Designing an antibody against an arsenate reductase family protein

The target is an arsenate reductase family protein: MTPLFLQYPACSTCQKAKKWLIENNIEYTNRLIVEDNPTVEELKAWIPRSGLPIKKFFNTSGLVYKELKLSEKLPSMTEEEQIALLATNGKLVKRPLVVTDSFVLVGFKPDEWEKLK

The starting antibody Fv, with heavy (HC) and light (LC) chains each numbered sequentially: VH: DVQLQESGPSLVKPSQTLSLTCSVTGDSKHGPWWSWIRKFPGNRLEYMGFVFTEFVTYYNPSLKSRISITRDTSKNQYYLDLNSVTTEDTATYYCANLDEGYWGQGTLVTVSA VL: DIVLTQSPATLSVTPGNSVSLSCRASQSASKTLHWYQQKSHESPRLLIKYAKELASGIPSRFSGSGSGTDFTLSINSVETEDFGMYFCQQKYDLIYTFGGGTKLEIK

All structures and binding effects here come from computation, not from measurement.

What does HC T53N + F55P + V56F do to the starting design, our first reference? In this CDR-H2 stretch, T53 touches target E81, F55 meets S76 and hydrogen-bonds to K73 through its backbone, and V56 rests on L68 and L70. Predicted affinity falls, and no reliable pose emerges. Proline's rigidity or phenylalanine's bulk may disturb the loop.

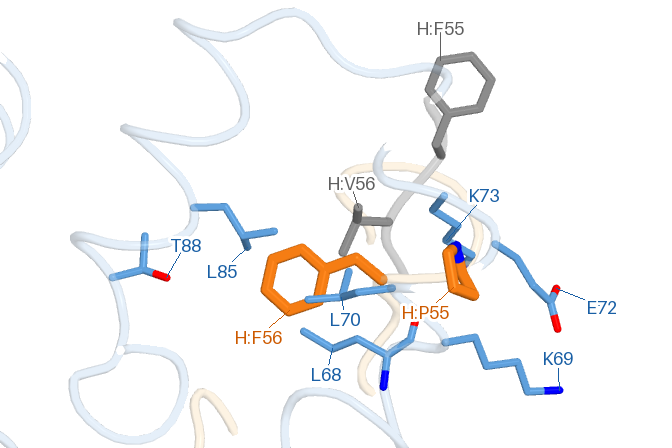
HC V56F + F55P overlaid on the reference pose near target L68, L70 and K73, with old side chains gray, new ones orange and target residues blue. These views use one predicted model apiece and draw its polar contacts as dashes; the description keeps to bonds found in a majority of the models.

How about HC T57N alone, where threonine only grazes target L68 and K73? Predicted affinity is essentially unchanged, and the reference stays. Asparagine grazes the same pair, suggesting that this position contributes little.

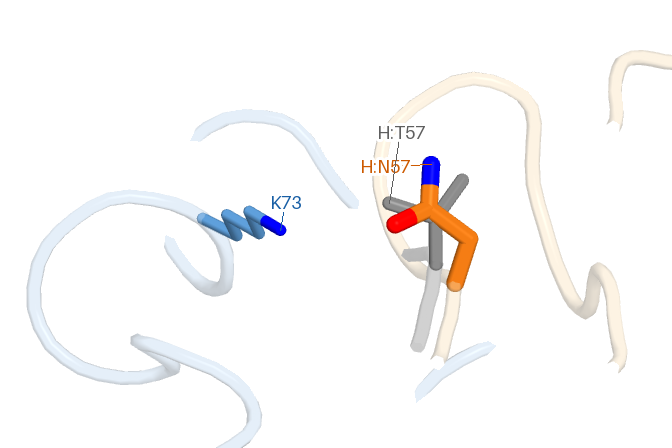
HC T57N beside target K73.

What follows from HC F52L + F55N + LC L94M? HC F52 lies against target A84 and L85, HC F55 meets K73 and S76, and LC L94 covers V64 and L68. The combination is expected to reduce affinity. Its pose is uncertain, though losing two aromatic rings could weaken hydrophobic packing.

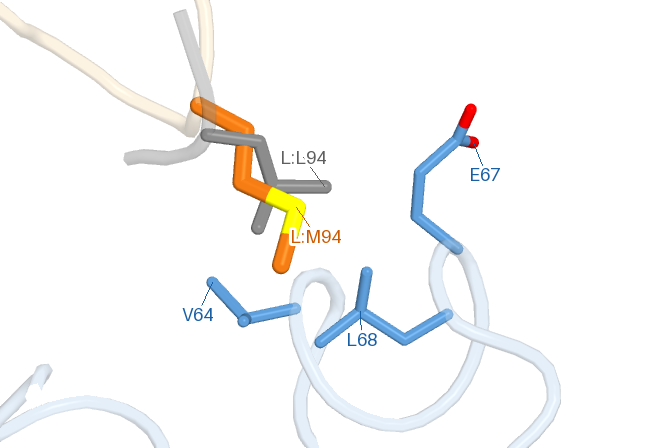
LC L94M overlaid on the reference pose near target V64, E67 and L68.

What happens with LC T32D, at a CDR-L1 position with no lasting target contact? Predicted affinity rises sharply, and this design becomes the reference. The aspartate forms a salt bridge with target K91, a charge pairing that probably drives the gain. The pose also shifts: HC K29 and H30 reach target N37, T39 and V40, while LC K91 loses its hydrogen bond to target T88.

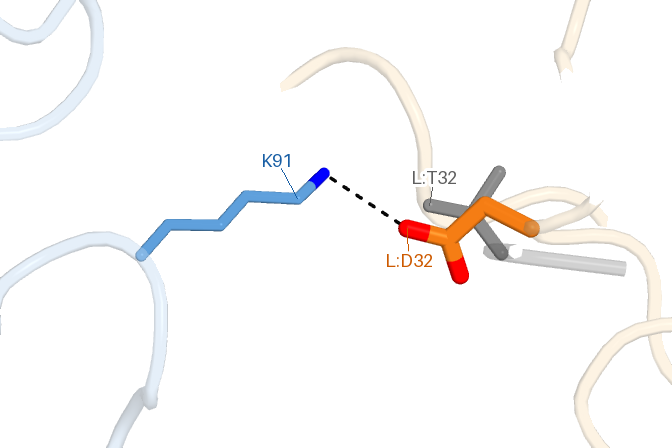
LC T32D beside target K91, with the old binder overlaid on the new pose.

How does HC G31S + F52W + F55D fare? G31 skims target V40, A84, A87 and T88, F52 sits on A84, L85 and T88, and F55 bonds to K73 through its backbone. Predicted affinity decreases greatly, with no dependable pose. Larger side chains at HC 31 and 52 may crowd the target helix.

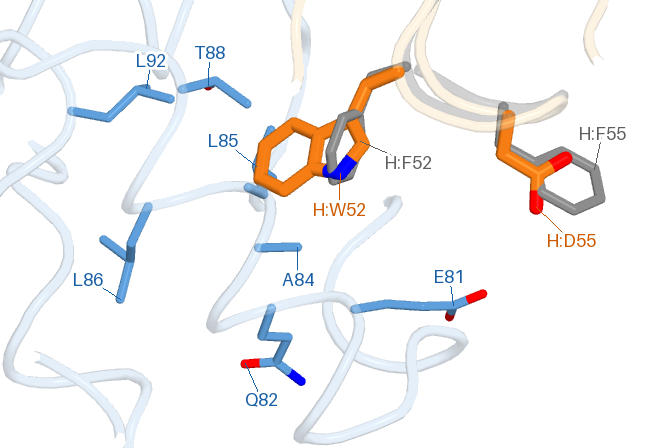
HC F52W + F55D overlaid on the reference pose near target A84, L85 and T88.

And HC H30Q + G31Y + LC L94F? HC H30 touches target T39 and hydrogen-bonds to N37 and T88, HC G31 lies near V40 and A87, and LC L94 contacts E67 and L68. This design is expected to reduce affinity substantially. No pose can be trusted, but the added rings may need more room than glycine and leucine leave.

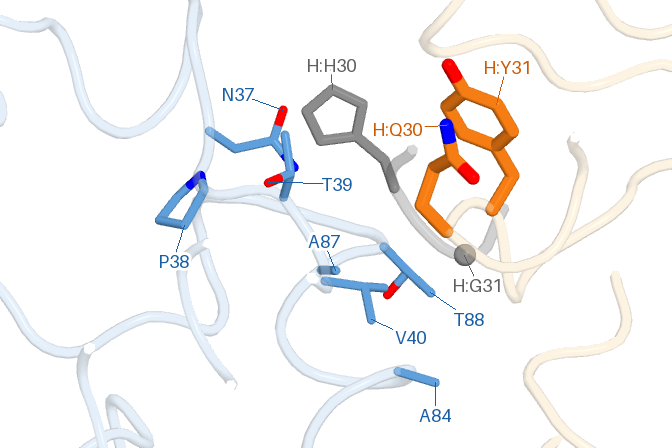
HC H30Q + G31Y overlaid on the reference pose near target N37, V40 and T88.

What comes of HC W33M + F52L + LC Y92T? HC W33 spans target V64, L68, T88 and N89 and hydrogen-bonds to T88; HC F52 covers A84, L85 and T88; LC Y92 bonds through its backbone to target K91. Predicted affinity falls steeply. Methionine retains only the packing with T88, leucine loses T88, and threonine merely brushes target K91. Tryptophan's broad ring and hydrogen-bond donor look hard to replace, although all three edits may contribute.

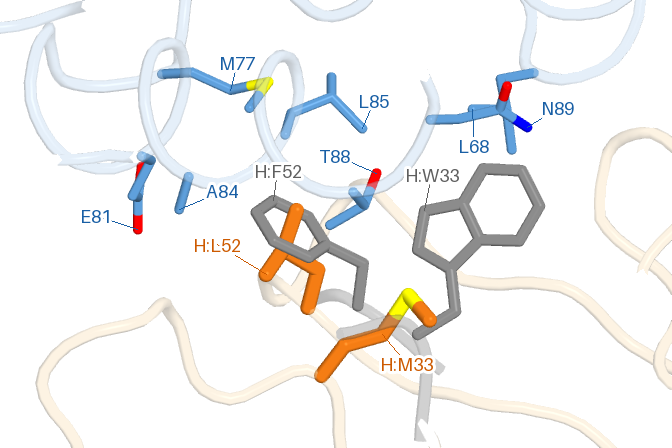
HC F52L + W33M near target L68, A84, L85 and T88.

What is the effect of LC Y96G, at a CDR-L3 tyrosine that hardly reaches target N89? Predicted affinity decreases. Glycine makes no stable contact, and distant HC K29 and H30 lose interactions. So slight an original contact explains little; the ring may instead support the antibody's own loops.

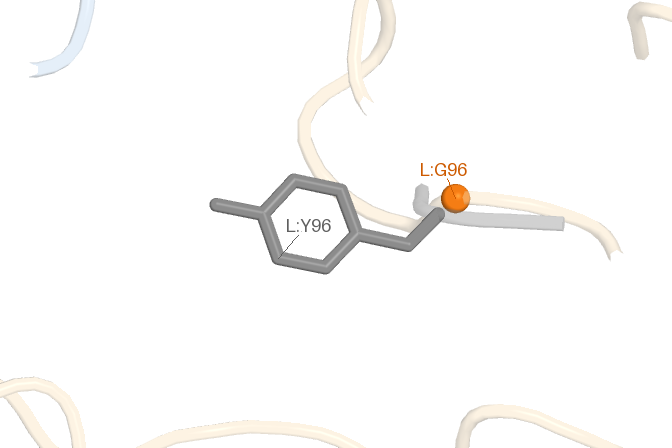
LC Y96G, with the old binder overlaid on the new pose.

Does LC D93T matter? The aspartate originally paired with target K91 but has no regular partner in the reference. Predicted affinity holds about level, and the reference stands. Threonine also finds no partner, so this charge seems dispensable with LC D32 in place.

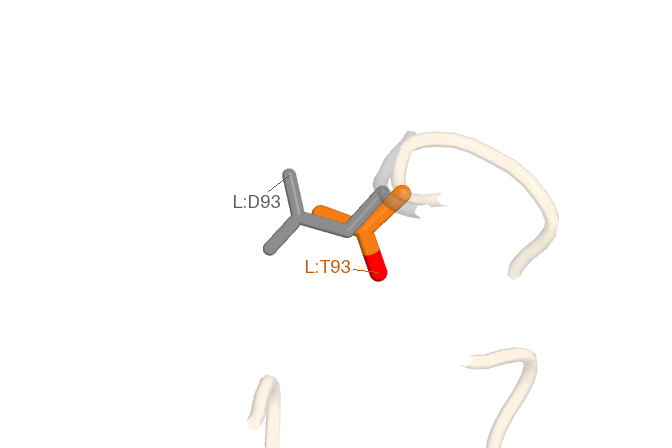
LC D93T, with no target residue close enough to draw.

What if HC V56I + D99K accompanies LC D93T? HC V56 touches target L70, HC D99 in CDR-H3 just brushes T88, and LC D93 is unengaged. These edits are expected to enhance affinity, and all enter the reference. HC I56 contacts target K73 and HC K99 hydrogen-bonds to N37, although HC K29 and H30 lose contacts. Since LC D93T was neutral alone, the longer isoleucine, the lysine's new bond or both probably account for the gain.

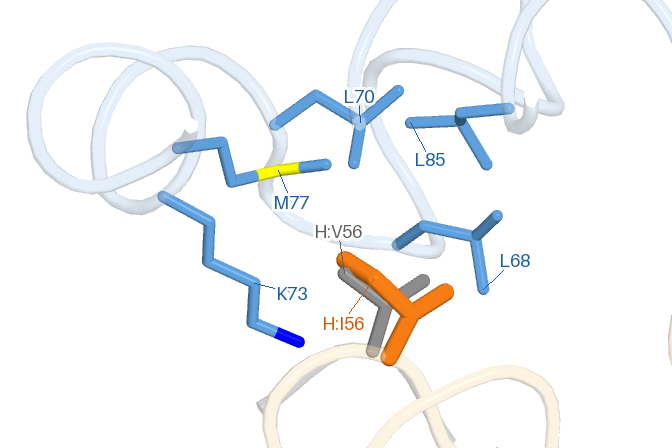
HC V56I among target L68, L70, K73, M77 and L85.

Where does HC F52Y + LC S30N + Y92K lead? HC F52 rests on target A84, L85 and T88, while LC S30 and Y92 lightly touch target Y8 and K91, respectively. Predicted affinity falls. Yet all three gain hydrogen bonds: tyrosine to the backbone of target E81 and L85, asparagine to Y8, and lysine's backbone to K91. The contacts leave the loss unexplained, though burying a hydroxyl or bringing two lysines together could be costly.

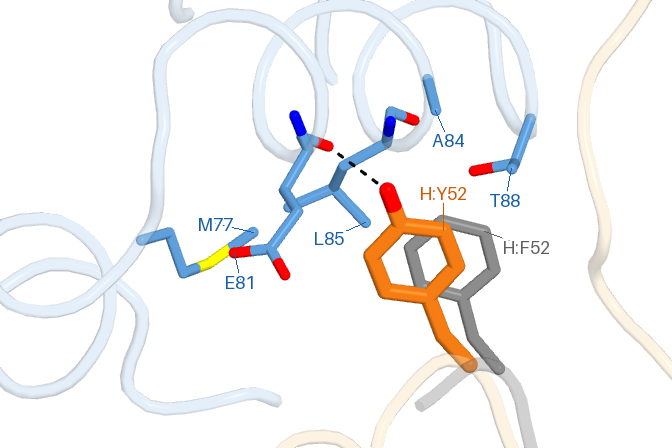
HC F52Y near target E81, A84, L85 and T88.

How does the reference respond to HC G31L + LC K91S + L94M? HC G31 grazes target T88, LC K91 bonds through its backbone to target K91, and LC L94 meets E67 and L68. Predicted affinity decreases. HC L31 finds no steady contact, serine preserves the backbone bond, and methionine adds target V64. However, HC W33 loses target L68 and its hydrogen bond to T88, a plausible source of the decline.

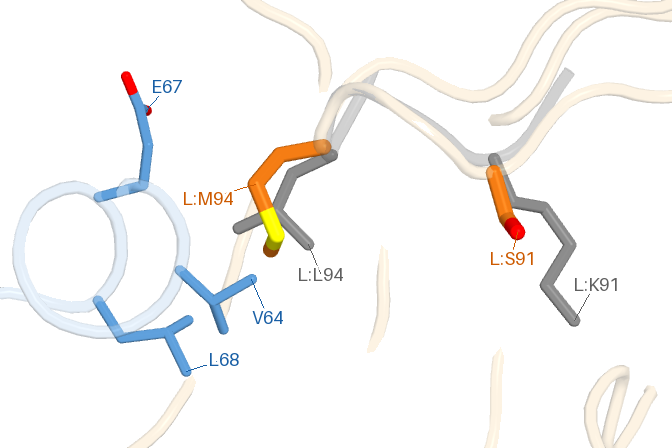
LC L94M + K91S near target V64, E67 and L68.

What about HC T57S + LC K31G + D32Y? HC T57 skims target L68, LC K31 has no consistent partner, and LC D32 pairs with target K91. The set is expected to reduce affinity. Serine and glycine make no stable contacts, while tyrosine lies against target V34 and K91. That packing probably cannot replace the salt bridge.

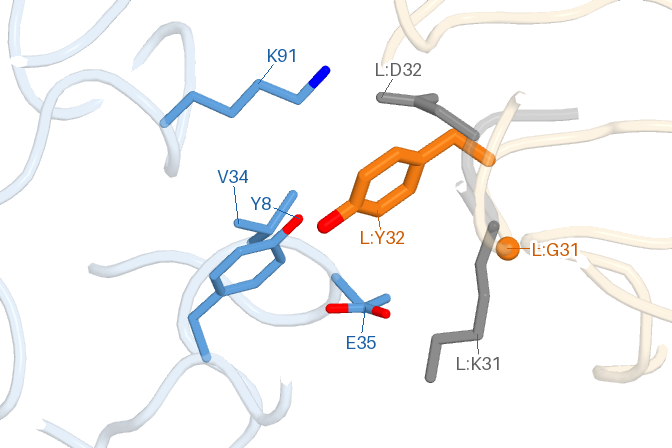
LC D32Y + K31G near target V34, E35 and K91.

What does LC S30D + K31R + I95L bring? S30 makes glancing contact with target Y8, and neither K31 nor I95 steadily touches the target. Predicted affinity increases, making this the reference. Aspartate hydrogen-bonds to target Y8 and arginine forms a salt bridge with E35, while leucine remains unengaged. The two CDR-L1 edits are the likelier contributors, with arginine's broad charged tip well suited to a carboxylate.

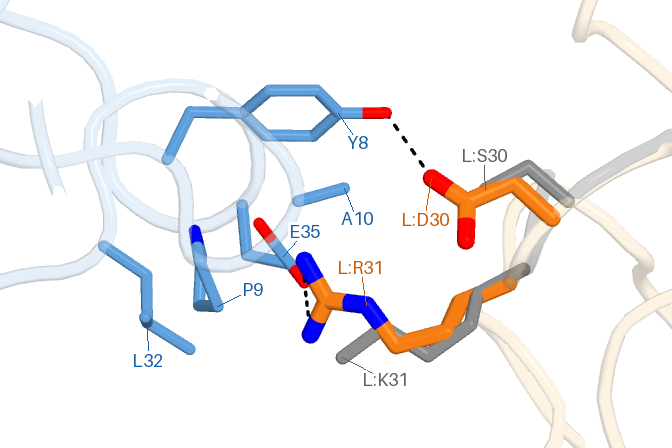
LC K31R + S30D near target Y8 and E35.

What does LC L94M do by itself, replacing a leucine nestled against target V64, E67 and L68? Predicted affinity falls markedly. Methionine touches the same three residues, but HC W33 again loses target L68 and its hydrogen bond to T88. Leucine's branched shape may help seat the antibody so that this tryptophan can engage.

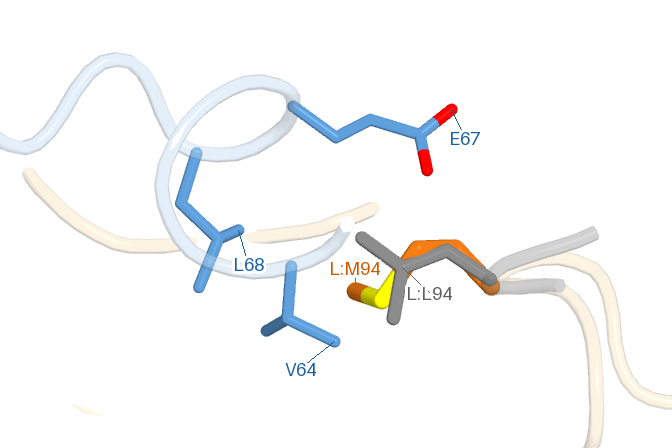
LC L94M against target V64, E67 and L68.

How does HC Y58S + LC Y50L + L94Y compare? HC Y58 leans on target E67, LC Y50 on E35, and LC L94 on V64, E67 and L68. A large decrease in predicted affinity follows. LC L50 keeps target E35, but serine loses E67 and LC Y94 misses V64. HC W33 loses the same two interactions, suggesting that a ring at LC 94 also unsettles it.

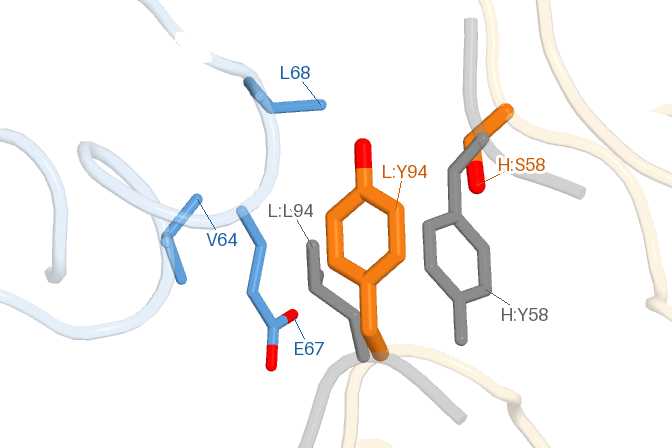
LC L94Y + HC Y58S near target V64, E67 and L68.

What results from HC I56L + LC Y50M + L94N? In this reference HC I56 contacts target M77 and L85, LC Y50 meets E35, and LC L94 covers V64, E67 and L68. Predicted affinity decreases sharply. HC L56 trades target M77 for L68 and L70, and methionine keeps E35. Asparagine hydrogen-bonds to target E67 but abandons the hydrophobic pair, probably a poor exchange, and HC W33 once more loses L68 and its T88 bond.

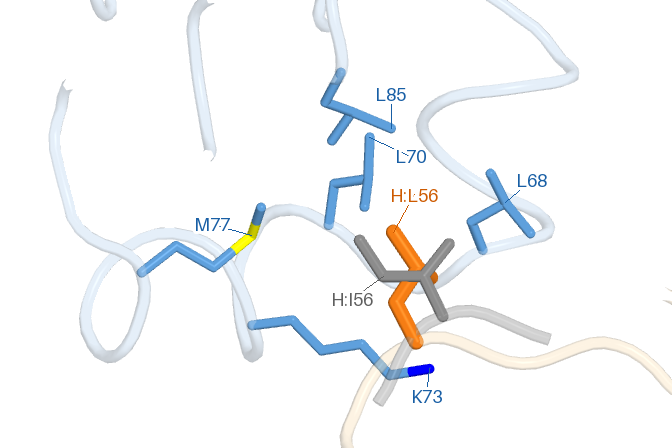
HC I56L among target L68, L70, M77 and L85.

And what of HC I56T + LC D30M + K91W? HC I56 sits against target M77 and L85, LC D30 hydrogen-bonds to Y8, and LC K91 makes a backbone bond to target K91. The edits are expected to reduce affinity greatly. Threonine reaches only target L68, and methionine just skims Y8 and A10. Tryptophan keeps the backbone bond and adds packing on target V34 and K91, apparently too little to offset those losses.

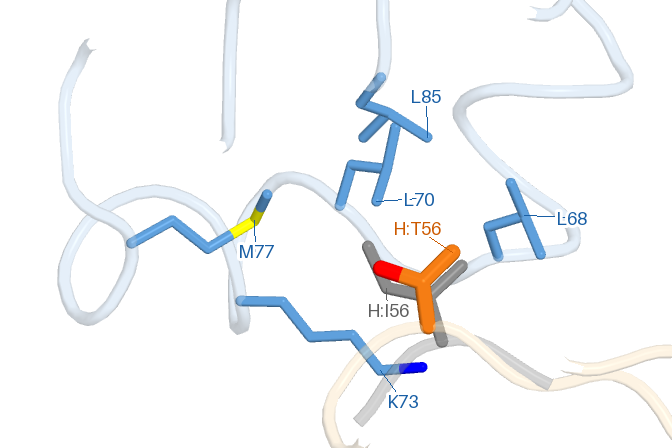
HC I56T among target L68, M77 and L85.

The best design overall carries HC V56I + D99K and LC S30D + K31R + T32D + D93T + I95L, and its predicted affinity is far above the start: VH: DVQLQESGPSLVKPSQTLSLTCSVTGDSKHGPWWSWIRKFPGNRLEYMGFVFTEFITYYNPSLKSRISITRDTSKNQYYLDLNSVTTEDTATYYCANLKEGYWGQGTLVTVSA VL: DIVLTQSPATLSVTPGNSVSLSCRASQSADRDLHWYQQKSHESPRLLIKYAKELASGIPSRFSGSGSGTDFTLSINSVETEDFGMYFCQQKYTLLYTFGGGTKLEIK

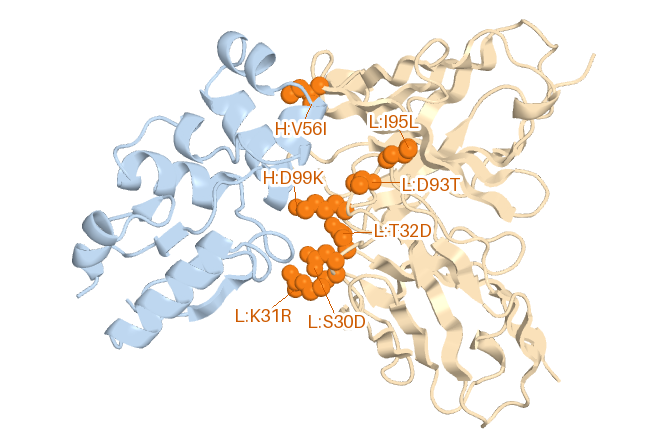
The final complex, with the target pale blue, the binder pale orange and side chains changed from the start as orange spheres.

The predictions favor a hydrophobic center bordered by matched polar groups. Against the target's helices, they favor tryptophan at HC 33 for L68, T88 and N89, phenylalanine at HC 52 for A84 and L85, isoleucine at HC 56 for M77 and L85, and leucine at LC 94 for V64, E67 and L68. At the border, the best-supported choice is aspartate at LC 32, facing target K91. Aspartate at LC 30 for target Y8, arginine at LC 31 for E35 and lysine at HC 99 for N37 also appear useful, though, like the isoleucine, they were introduced only in groups.

The predictions argue against replacing LC L94, even with methionine, or stripping LC Y96 to glycine. With less certainty, they discourage enlarging HC G31 or changing HC F52 and F55. Above all, they favor preserving the central fit and the salt bridge to target K91 over simply adding contacts.